Designing a minibinder against a methylated-DNA–protein-cysteine methyltransferase

A phenylalanine ends the chain of the target, a methylated-DNA–protein-cysteine methyltransferase from Actinomycetes, and places an aromatic ring at one edge of the binding site. The binder is an 80-residue miniprotein. All structures and binding outcomes described here are computed rather than measured.

Target sequence: MTCHTVIDSPYGPLTLVADEDDDALCGLYMAAQRHRPAEESFGPRDDSPSCFGATREQLTAYFSGELREFTVPLALRGTPFQRSVWEQLTRIPYGQTRSYGQLADALGKPGASRAVGLANGRNPVGIIVPCHRVVGTDGSLTGYGGGLERKRRLLDFERGTALF

Starting binder sequence: MEGLRLRHAPLEPEPPGVWFVFEREGRGVLIKLKNAADQPEVYAAARRIREAAPHLSREELSRRYVELIERNLEFFEEVR

Here is the predicted structure of the unmutated complex.
Amino acid sequence: MTCHTVIDSPYGPLTLVADEDDDALCGLYMAAQRHRPAEESFGPRDDSPSCFGATREQLTAYFSGELREFTVPLALRGTPFQRSVWEQLTRIPYGQTRSYGQLADALGKPGASRAVGLANGRNPVGIIVPCHRVVGTDGSLTGYGGGLERKRRLLDFERGTALF
Amino acid sequence: MEGLRLRHAPLEPEPPGVWFVFEREGRGVLIKLKNAADQPEVYAAARRIREAAPHLSREELSRRYVELIERNLEFFEEVR
């Protein structure tokens, strides 16, 4: 069973979704996001799960620049391949990037860069599972539609780019 | 507001808003403009400072944002 809450953020409202049985975060969605599940699938509004409080606290620390590694419990739902990609994402350090090909190689599936990219785009827990840290081989952000500006902003934030 | 210095460029969500990432004594401080749609003059002032940012040092930029916040303190809140 799932429930949800909505919190304010520097990227607009975020919908958090919890697996009630595990008290674990299974979704983090922005209002205008590709592959956002239907509102009905989030379950009722319920602010009580402790993982929501932990998520709010850690996101505040992340956006203040105090947190580089999330420890909120996660319940990632997907195919075995999707989950393996998302697990590899969590290993990319703050402020660093990997290419889609590097992730495919790490999974023992050289040549699977496109499939990795598709799985990356279906990441259910944005920011915390850091799909924004995956880029094209040349460092470009052109590999994935529907979020390039947001991906660029998160990477620039983590790197402390002086252009702002 | 004493001792605040920008840690990162401000974050500007859609729908419109402004979130400042400062540090004070080495610790991060997150401050946001409450209800930006209801405060168009404050939002516009923040935008003008952002437009000047390529020509300003981080120290000058921090000072201008801190002054904006201090003049409009009731419209800003520290995020905890």
């Amino acid at each position: 069973m799932t429930c949800h809450t909505v919190i304010d953020s520097p990227y607009g409202p975020l919908t958090l979704v919890a697996d009630e049985d595990d008290d674990a975060l299974c979704g983090l969605y922005m209002a205008a996001q590709r592959h956002r599940p239907a509102e009905e699938s989030f379950g009722p509004r319920d602010d009580s799960p402790s993982c929501f409080g932990a998520t709010r606290e850690q996101l505040t620390a992340y956006f203040s620049g105090e947190l580089r590694e999330f420890t909120v419990p996660l319940a990632l739902r997907g195919t075995p391949f999707q989950r393996s990609v998302w697990e590899q994402l969590t290993r990319i350090p703050y402020g660093q990037t990997r290419s889609y090909g590097q992730l495919a190689d790490a999974l023992g599936k050289p040549g699977a860069s496109r499939a990795v990219g598709l799985a990356n785009g279906r990441n259910p827990v944005g920011i915390i599972v850091p799909c924004h840290r995956v880029v094209g081989t040349d460092g470009s952000l052109t590999g994935y539609g529907g979020g390039l500006e947001r991906k660029r902003r998160l990477l620039d934030f983590e790197r402390g780019t002086a252009l702002f | 507001m004493e001792g605040l210095r920008l840690r990162h460029a401000p974050l500007e969500p859609e729908p419109p808003g402004v979130w400042f990432v400062f540090e004070r004594e080495g610790r991060g401080v997150l401050i946001k403009l409450k209800n930006a749609a209801d405060q168009p003059e404050v939002y516009a002032a923040a935008r003008r400072i952002r437009e000047a940012a390529p020509h300003l040092s981080r120290e000058e930029l921090s000072r201008r944002y801190v002054e904006l916040i201090e003049r409009n303190l009731e419209f800003f809140e520290e995020v905890r």

Besides that terminal Phe164, the target offers a loop bearing Pro10 and Tyr11, a helix bearing Thr60, Phe63 and Ser64, and another bearing Arg153 and Phe157. The binder meets them mainly with three strands, forming salt bridges from its Arg7 to target Glu66 and from its Lys32 to target Asp8. Each step makes replacements in the best design so far and is compared with it.

The first step changes binder Glu12 to Ile and Arg58 to Asn, and predicted binding is weaker. Glu12, in the first strand, has a backbone hydrogen bond to target Arg153, whereas Ile12 holds no steady contact. In the second helix, Asn58 packs on target Phe164, which Arg58 does not. The lost bond may outweigh the added packing, but the two effects are not separated, and neither replacement is kept.

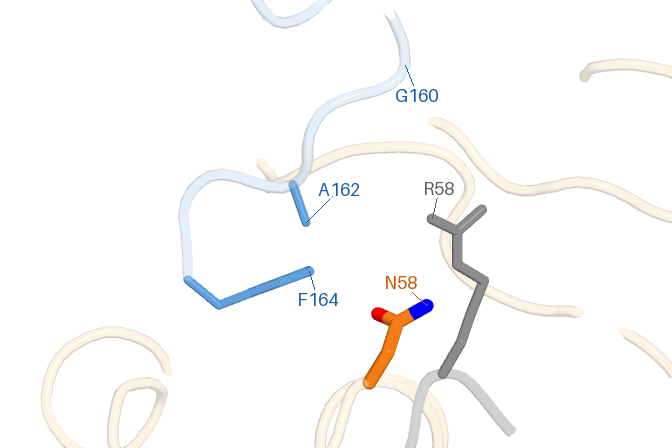
Arg58 to Asn beside target Gly160, Ala162 and Phe164, with the old side chain gray, the new one orange and the target's residues blue. In every panel, a dashed line is a polar contact in that particular model; the description keeps to bonds found in a majority of the models.

Changing Arg7 to His and Gly26 to Asn makes predicted binding much weaker. In the first strand, Arg7 pairs with target Glu66 and hydrogen-bonds to the backbone of target Ser64, while the shorter, mostly neutral histidine only brushes target Phe157. Loop position 26 grazes target Glu66 with either residue. The loss of arginine is thus the likelier cause, and the pair is discarded.

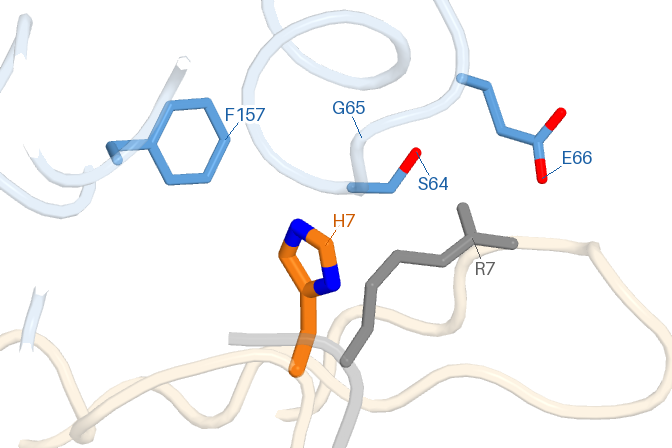
Arg7 to His, with target Ser64, Gly65, Glu66 and Phe157.

On its own, Glu12 to Val is predicted to be harmful. The backbone bond to target Arg153 again disappears, and binder Arg50 comes close to that same positive residue, offsetting perhaps some new packing by binder His8 and Leu11. Valine and isoleucine both branch next to the backbone, which may shift this part of the strand. Glu12 stays.

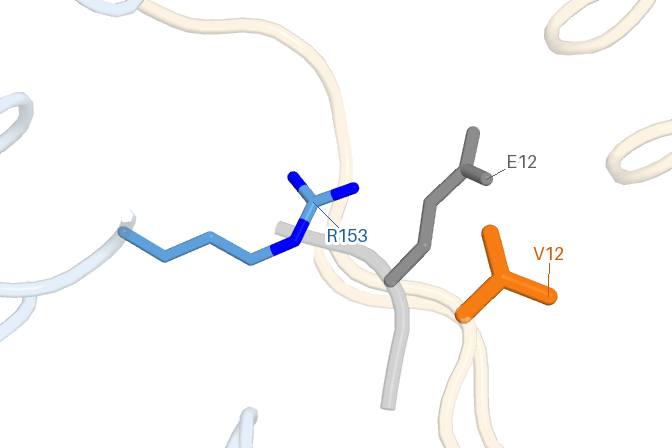
Glu12 to Val, with target Arg153.

With Pro13 to Ile and Val79 to Tyr, the binder is predicted to bind more weakly. Ile13 keeps the proline's packing on target Pro10 and Tyr11 and adds Arg153. Near the binder's end, Val79 hardly reaches target Thr60, whereas Tyr79 packs on Thr60 and Asp8 and hydrogen-bonds to the Asp8 backbone. These gains do not explain the outcome, and both replacements are dropped.

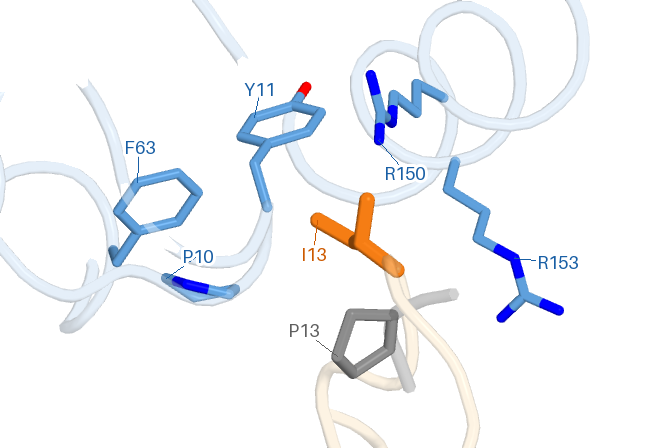
Pro13 to Ile, with the old binder laid onto the new pose, near target Pro10, Tyr11, Phe63, Arg150 and Arg153.

The next step takes Leu11 to Met and Leu30 to Tyr, and the result is far inferior by the score. Beforehand, Leu11 in the first strand rests on target Pro10 and Phe157, and Leu30 in the third rests on target Phe63. Afterwards the binder cannot be placed with confidence. A flexible methionine or a bulky tyrosine could each disturb this hydrophobic fit, and both leucines are retained.

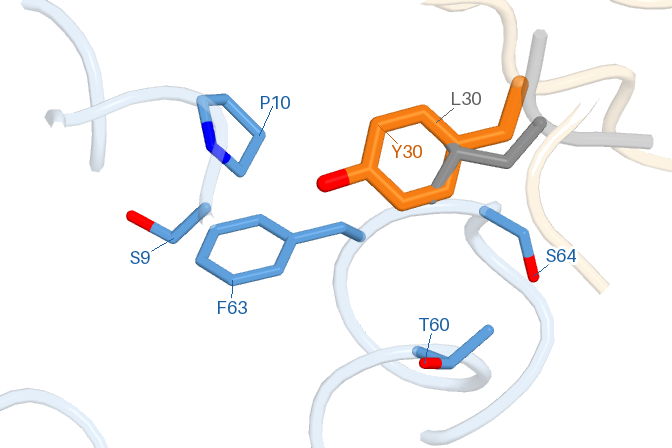
Leu30 to Tyr, with target Ser9, Pro10, Thr60, Phe63 and Ser64.

After Val29 to Tyr and Arg80 to His, predicted binding is stronger. Position 29, in the third strand, only skims target Ser64 before and after, as terminal position 80 does target Thr60. Elsewhere, binder Arg7 gains packing on target Phe157, and binder Leu30 on Thr60. The binder may settle a little differently, though neither replacement can be credited alone. Both are carried forward.

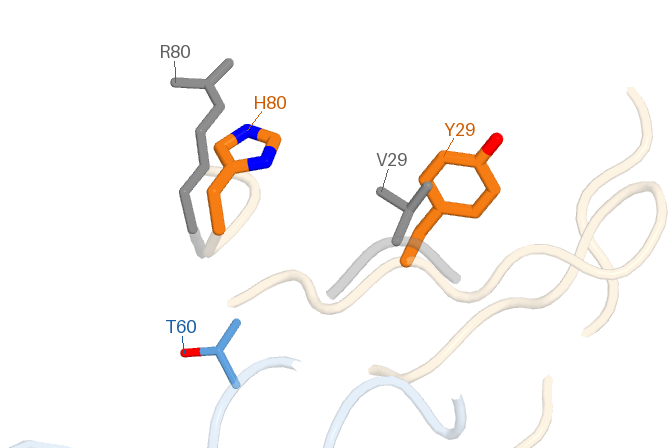
Arg80 to His and Val29 to Tyr, with target Thr60.

Gly28 to Lys, made together with Leu30 to Tyr, is predicted to be very harmful. In the third strand, Gly28 has a backbone hydrogen bond to target Glu66, and Leu30 now lies against target Thr60, Phe63 and Ser64. The altered binder has no reliable modelled position. As this happens in both designs containing Tyr30, the ring may be too large for the space, although it is never tested alone. The pair is set aside.

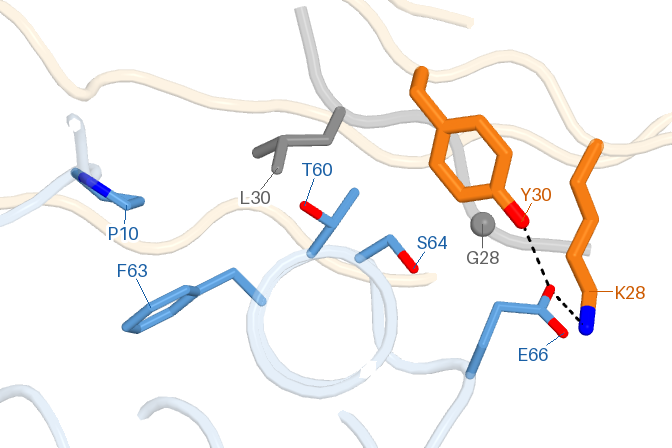
Leu30 to Tyr and Gly28 to Lys, with target Pro10, Thr60, Phe63, Ser64 and Glu66.

When Arg50 is changed to Glu, the binder is predicted to bind more weakly. Both side chains pack on target Phe164 from the first helix, so the contacts give no explanation. Possibly a positive charge is better suited to an aromatic ring and the chain's terminal carboxylate. Arg50 remains.

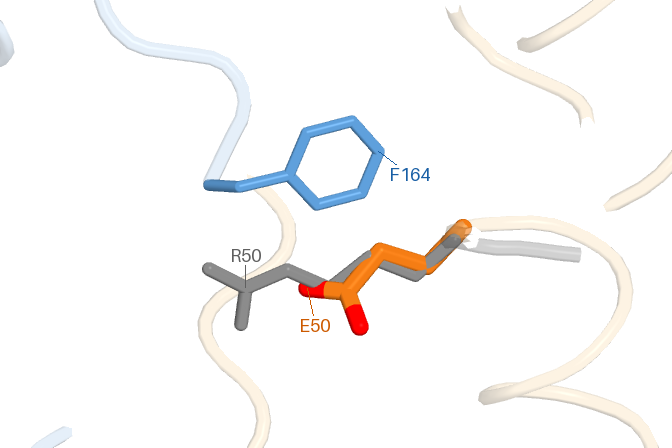
Arg50 to Glu, with target Phe164.

With binder Pro10 to Trp, the design is predicted to bind more tightly. The proline, in the first strand, packs on target Pro10 and Tyr11. Tryptophan keeps both contacts, reaches target Phe63 and Phe157, and hydrogen-bonds to Tyr11. Its broad ring system appears to fill an aromatic hollow that proline covers only in part. Nearby, binder His8 gives up hydrogen bonds to target Tyr11 and the Leu163 backbone for one to the Ala162 backbone, and packs on Leu163 as binder Leu6 leaves it. Binder Tyr65 also meets target Phe164. Trp10 joins the best design so far.

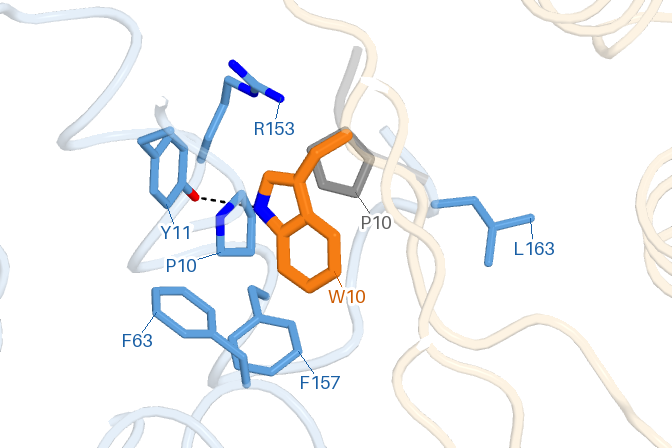
Binder Pro10 to Trp, with target Pro10, Tyr11, Phe63, Arg153, Phe157 and Leu163.

Changing Arg7 to Trp and Arg27 to Glu leaves predicted binding much weaker. By now Arg7 hydrogen-bonds to target Tyr94 and the Phe157 backbone while packing on Phe157. Trp7 packs on Phe157 and Gly160 but makes neither bond. In the third strand, Arg27 lies at the fringe of target Glu66, where Glu27 sets one negative charge near another. Binder His8 also loses its packing on target Leu163 and Phe164. Lost bonds and repulsion may both contribute, and both arginines stay.

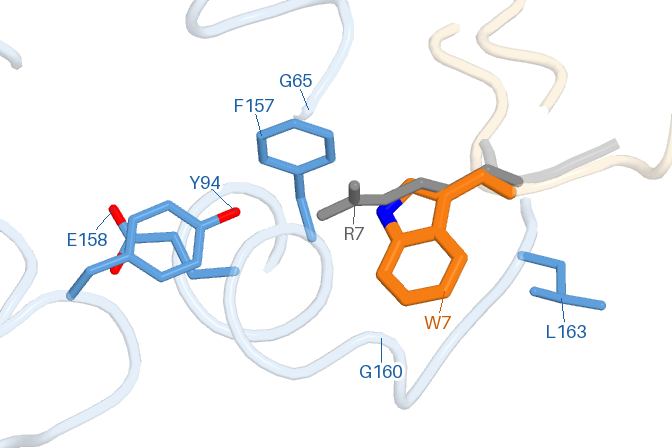
Arg7 to Trp, with target Gly65, Tyr94, Phe157, Glu158, Gly160 and Leu163.

The single replacement His8 to Leu is far inferior by the score. From the first strand, histidine packs on target Phe157, Leu163 and Phe164 and hydrogen-bonds to the Ala162 backbone. Leucine keeps only Phe157. Holding the target's tail seems to need a ring that can both pack and form a hydrogen bond, so His8 is kept.

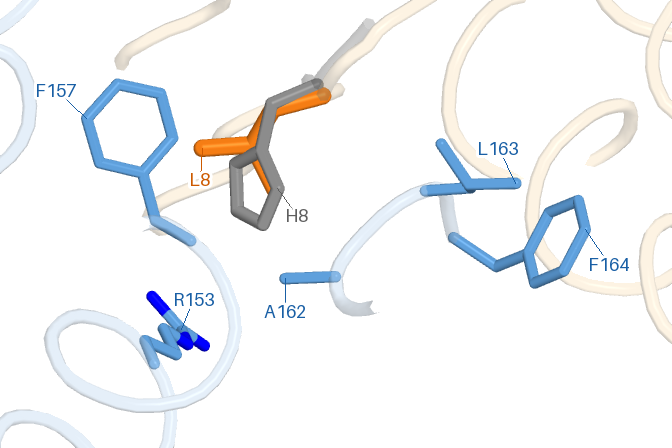
His8 to Leu, with target Arg153, Phe157, Ala162, Leu163 and Phe164.

His80 to Gln is predicted to be harmless, with essentially no change. Either residue makes only glancing contact with target Thr60. This suggests that the earlier gain does not depend on histidine in particular, although His80 is left in place.

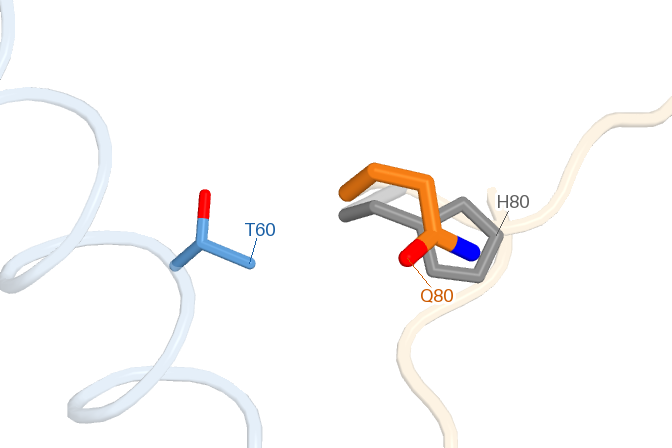
His80 to Gln, with target Thr60.

For Arg7 to Leu, predicted binding is weaker. Arginine's hydrogen bonds to target Tyr94 and Phe157 vanish along with its packing, and leucine merely grazes target Ala162 and Leu163. This isolated replacement agrees with the histidine and tryptophan variants in suggesting that the position needs a long side chain with a hydrogen-bonding tip. Arg7 is retained.

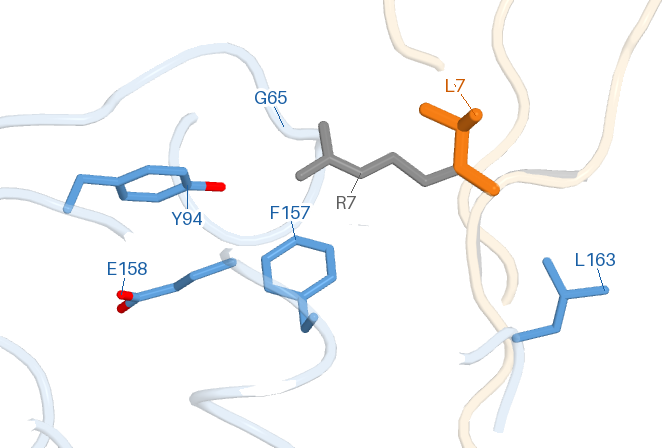
Arg7 to Leu, with target Gly65, Tyr94, Phe157, Glu158 and Leu163.

Tried alone, Val79 to Tyr is inferior by the score. Where valine scarcely meets target Thr60, tyrosine again packs on target Asp8 and bonds to its backbone. However, binder Trp19 loses a hydrogen bond to the backbone of target Ser9. The new contact may come at the expense of a better one, and Val79 stays.

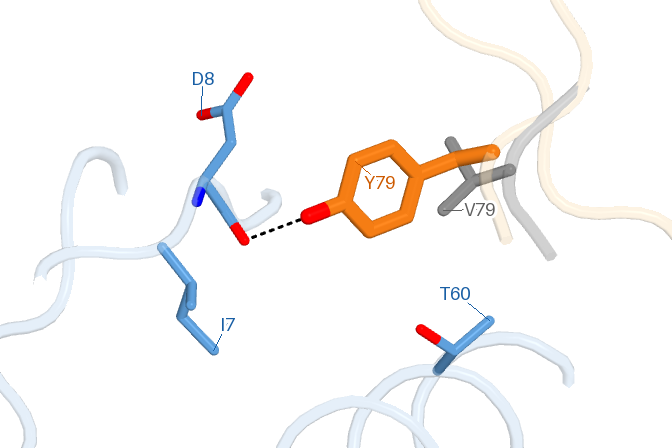
Val79 to Tyr, with target Ile7, Asp8 and Thr60.

Changing Glu12 to Leu and Val21 to Ala leaves predicted binding about the same. Glu12 now forms a salt bridge with target Arg153, which Leu12 exchanges for packing on target Pro10 and Tyr11. In the second strand, Ala21 packs on target Ser64 as valine does. The new packing, which neither Ile12 nor Val12 achieves, may make up for the salt bridge, though the second replacement and the changed background leave this uncertain. Neither is adopted.

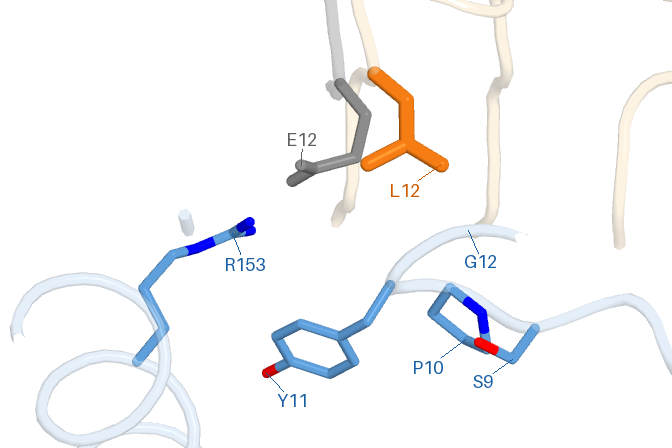
Glu12 to Leu, with target Ser9, Pro10, Tyr11, Gly12 and Arg153.

The best design overall carries Pro10 to Trp, Val29 to Tyr and Arg80 to His. It is predicted to bind much more tightly than the starting design, with a confidently modelled interface.

Final binder sequence: MEGLRLRHAWLEPEPPGVWFVFEREGRGYLIKLKNAADQPEVYAAARRIREAAPHLSREELSRRYVELIERNLEFFEEVH

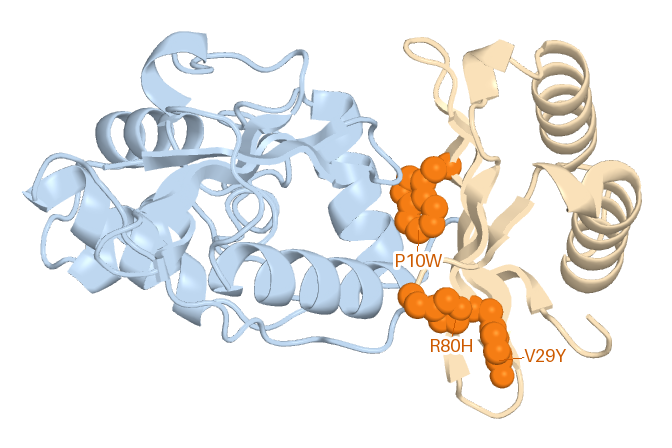
The whole final complex, with the target pale blue, the binder pale orange and the side chains that differ from the start as orange spheres.

The predictions favor an interface carried by the binder's first strand. Position 10 is best served by a large aromatic residue spanning target Pro10, Tyr11, Phe63 and Phe157. Position 8 favors histidine against the target's tail, and position 7 favors arginine reaching target Tyr94 and the Phe157 backbone. Position 12 suits glutamate beside target Arg153 and may tolerate leucine. In support, binder Trp19 and Lys32 hold the target around Asp8, Gly28 and Leu30 fit against target Glu66 and Phe63, and the binder's helices surround target Phe164. The predictions disfavor valine and probably isoleucine at 12, glutamate at 50 and tyrosine at 79. Less certainly, they also argue against tyrosine at 30 and an acidic residue near target Glu66.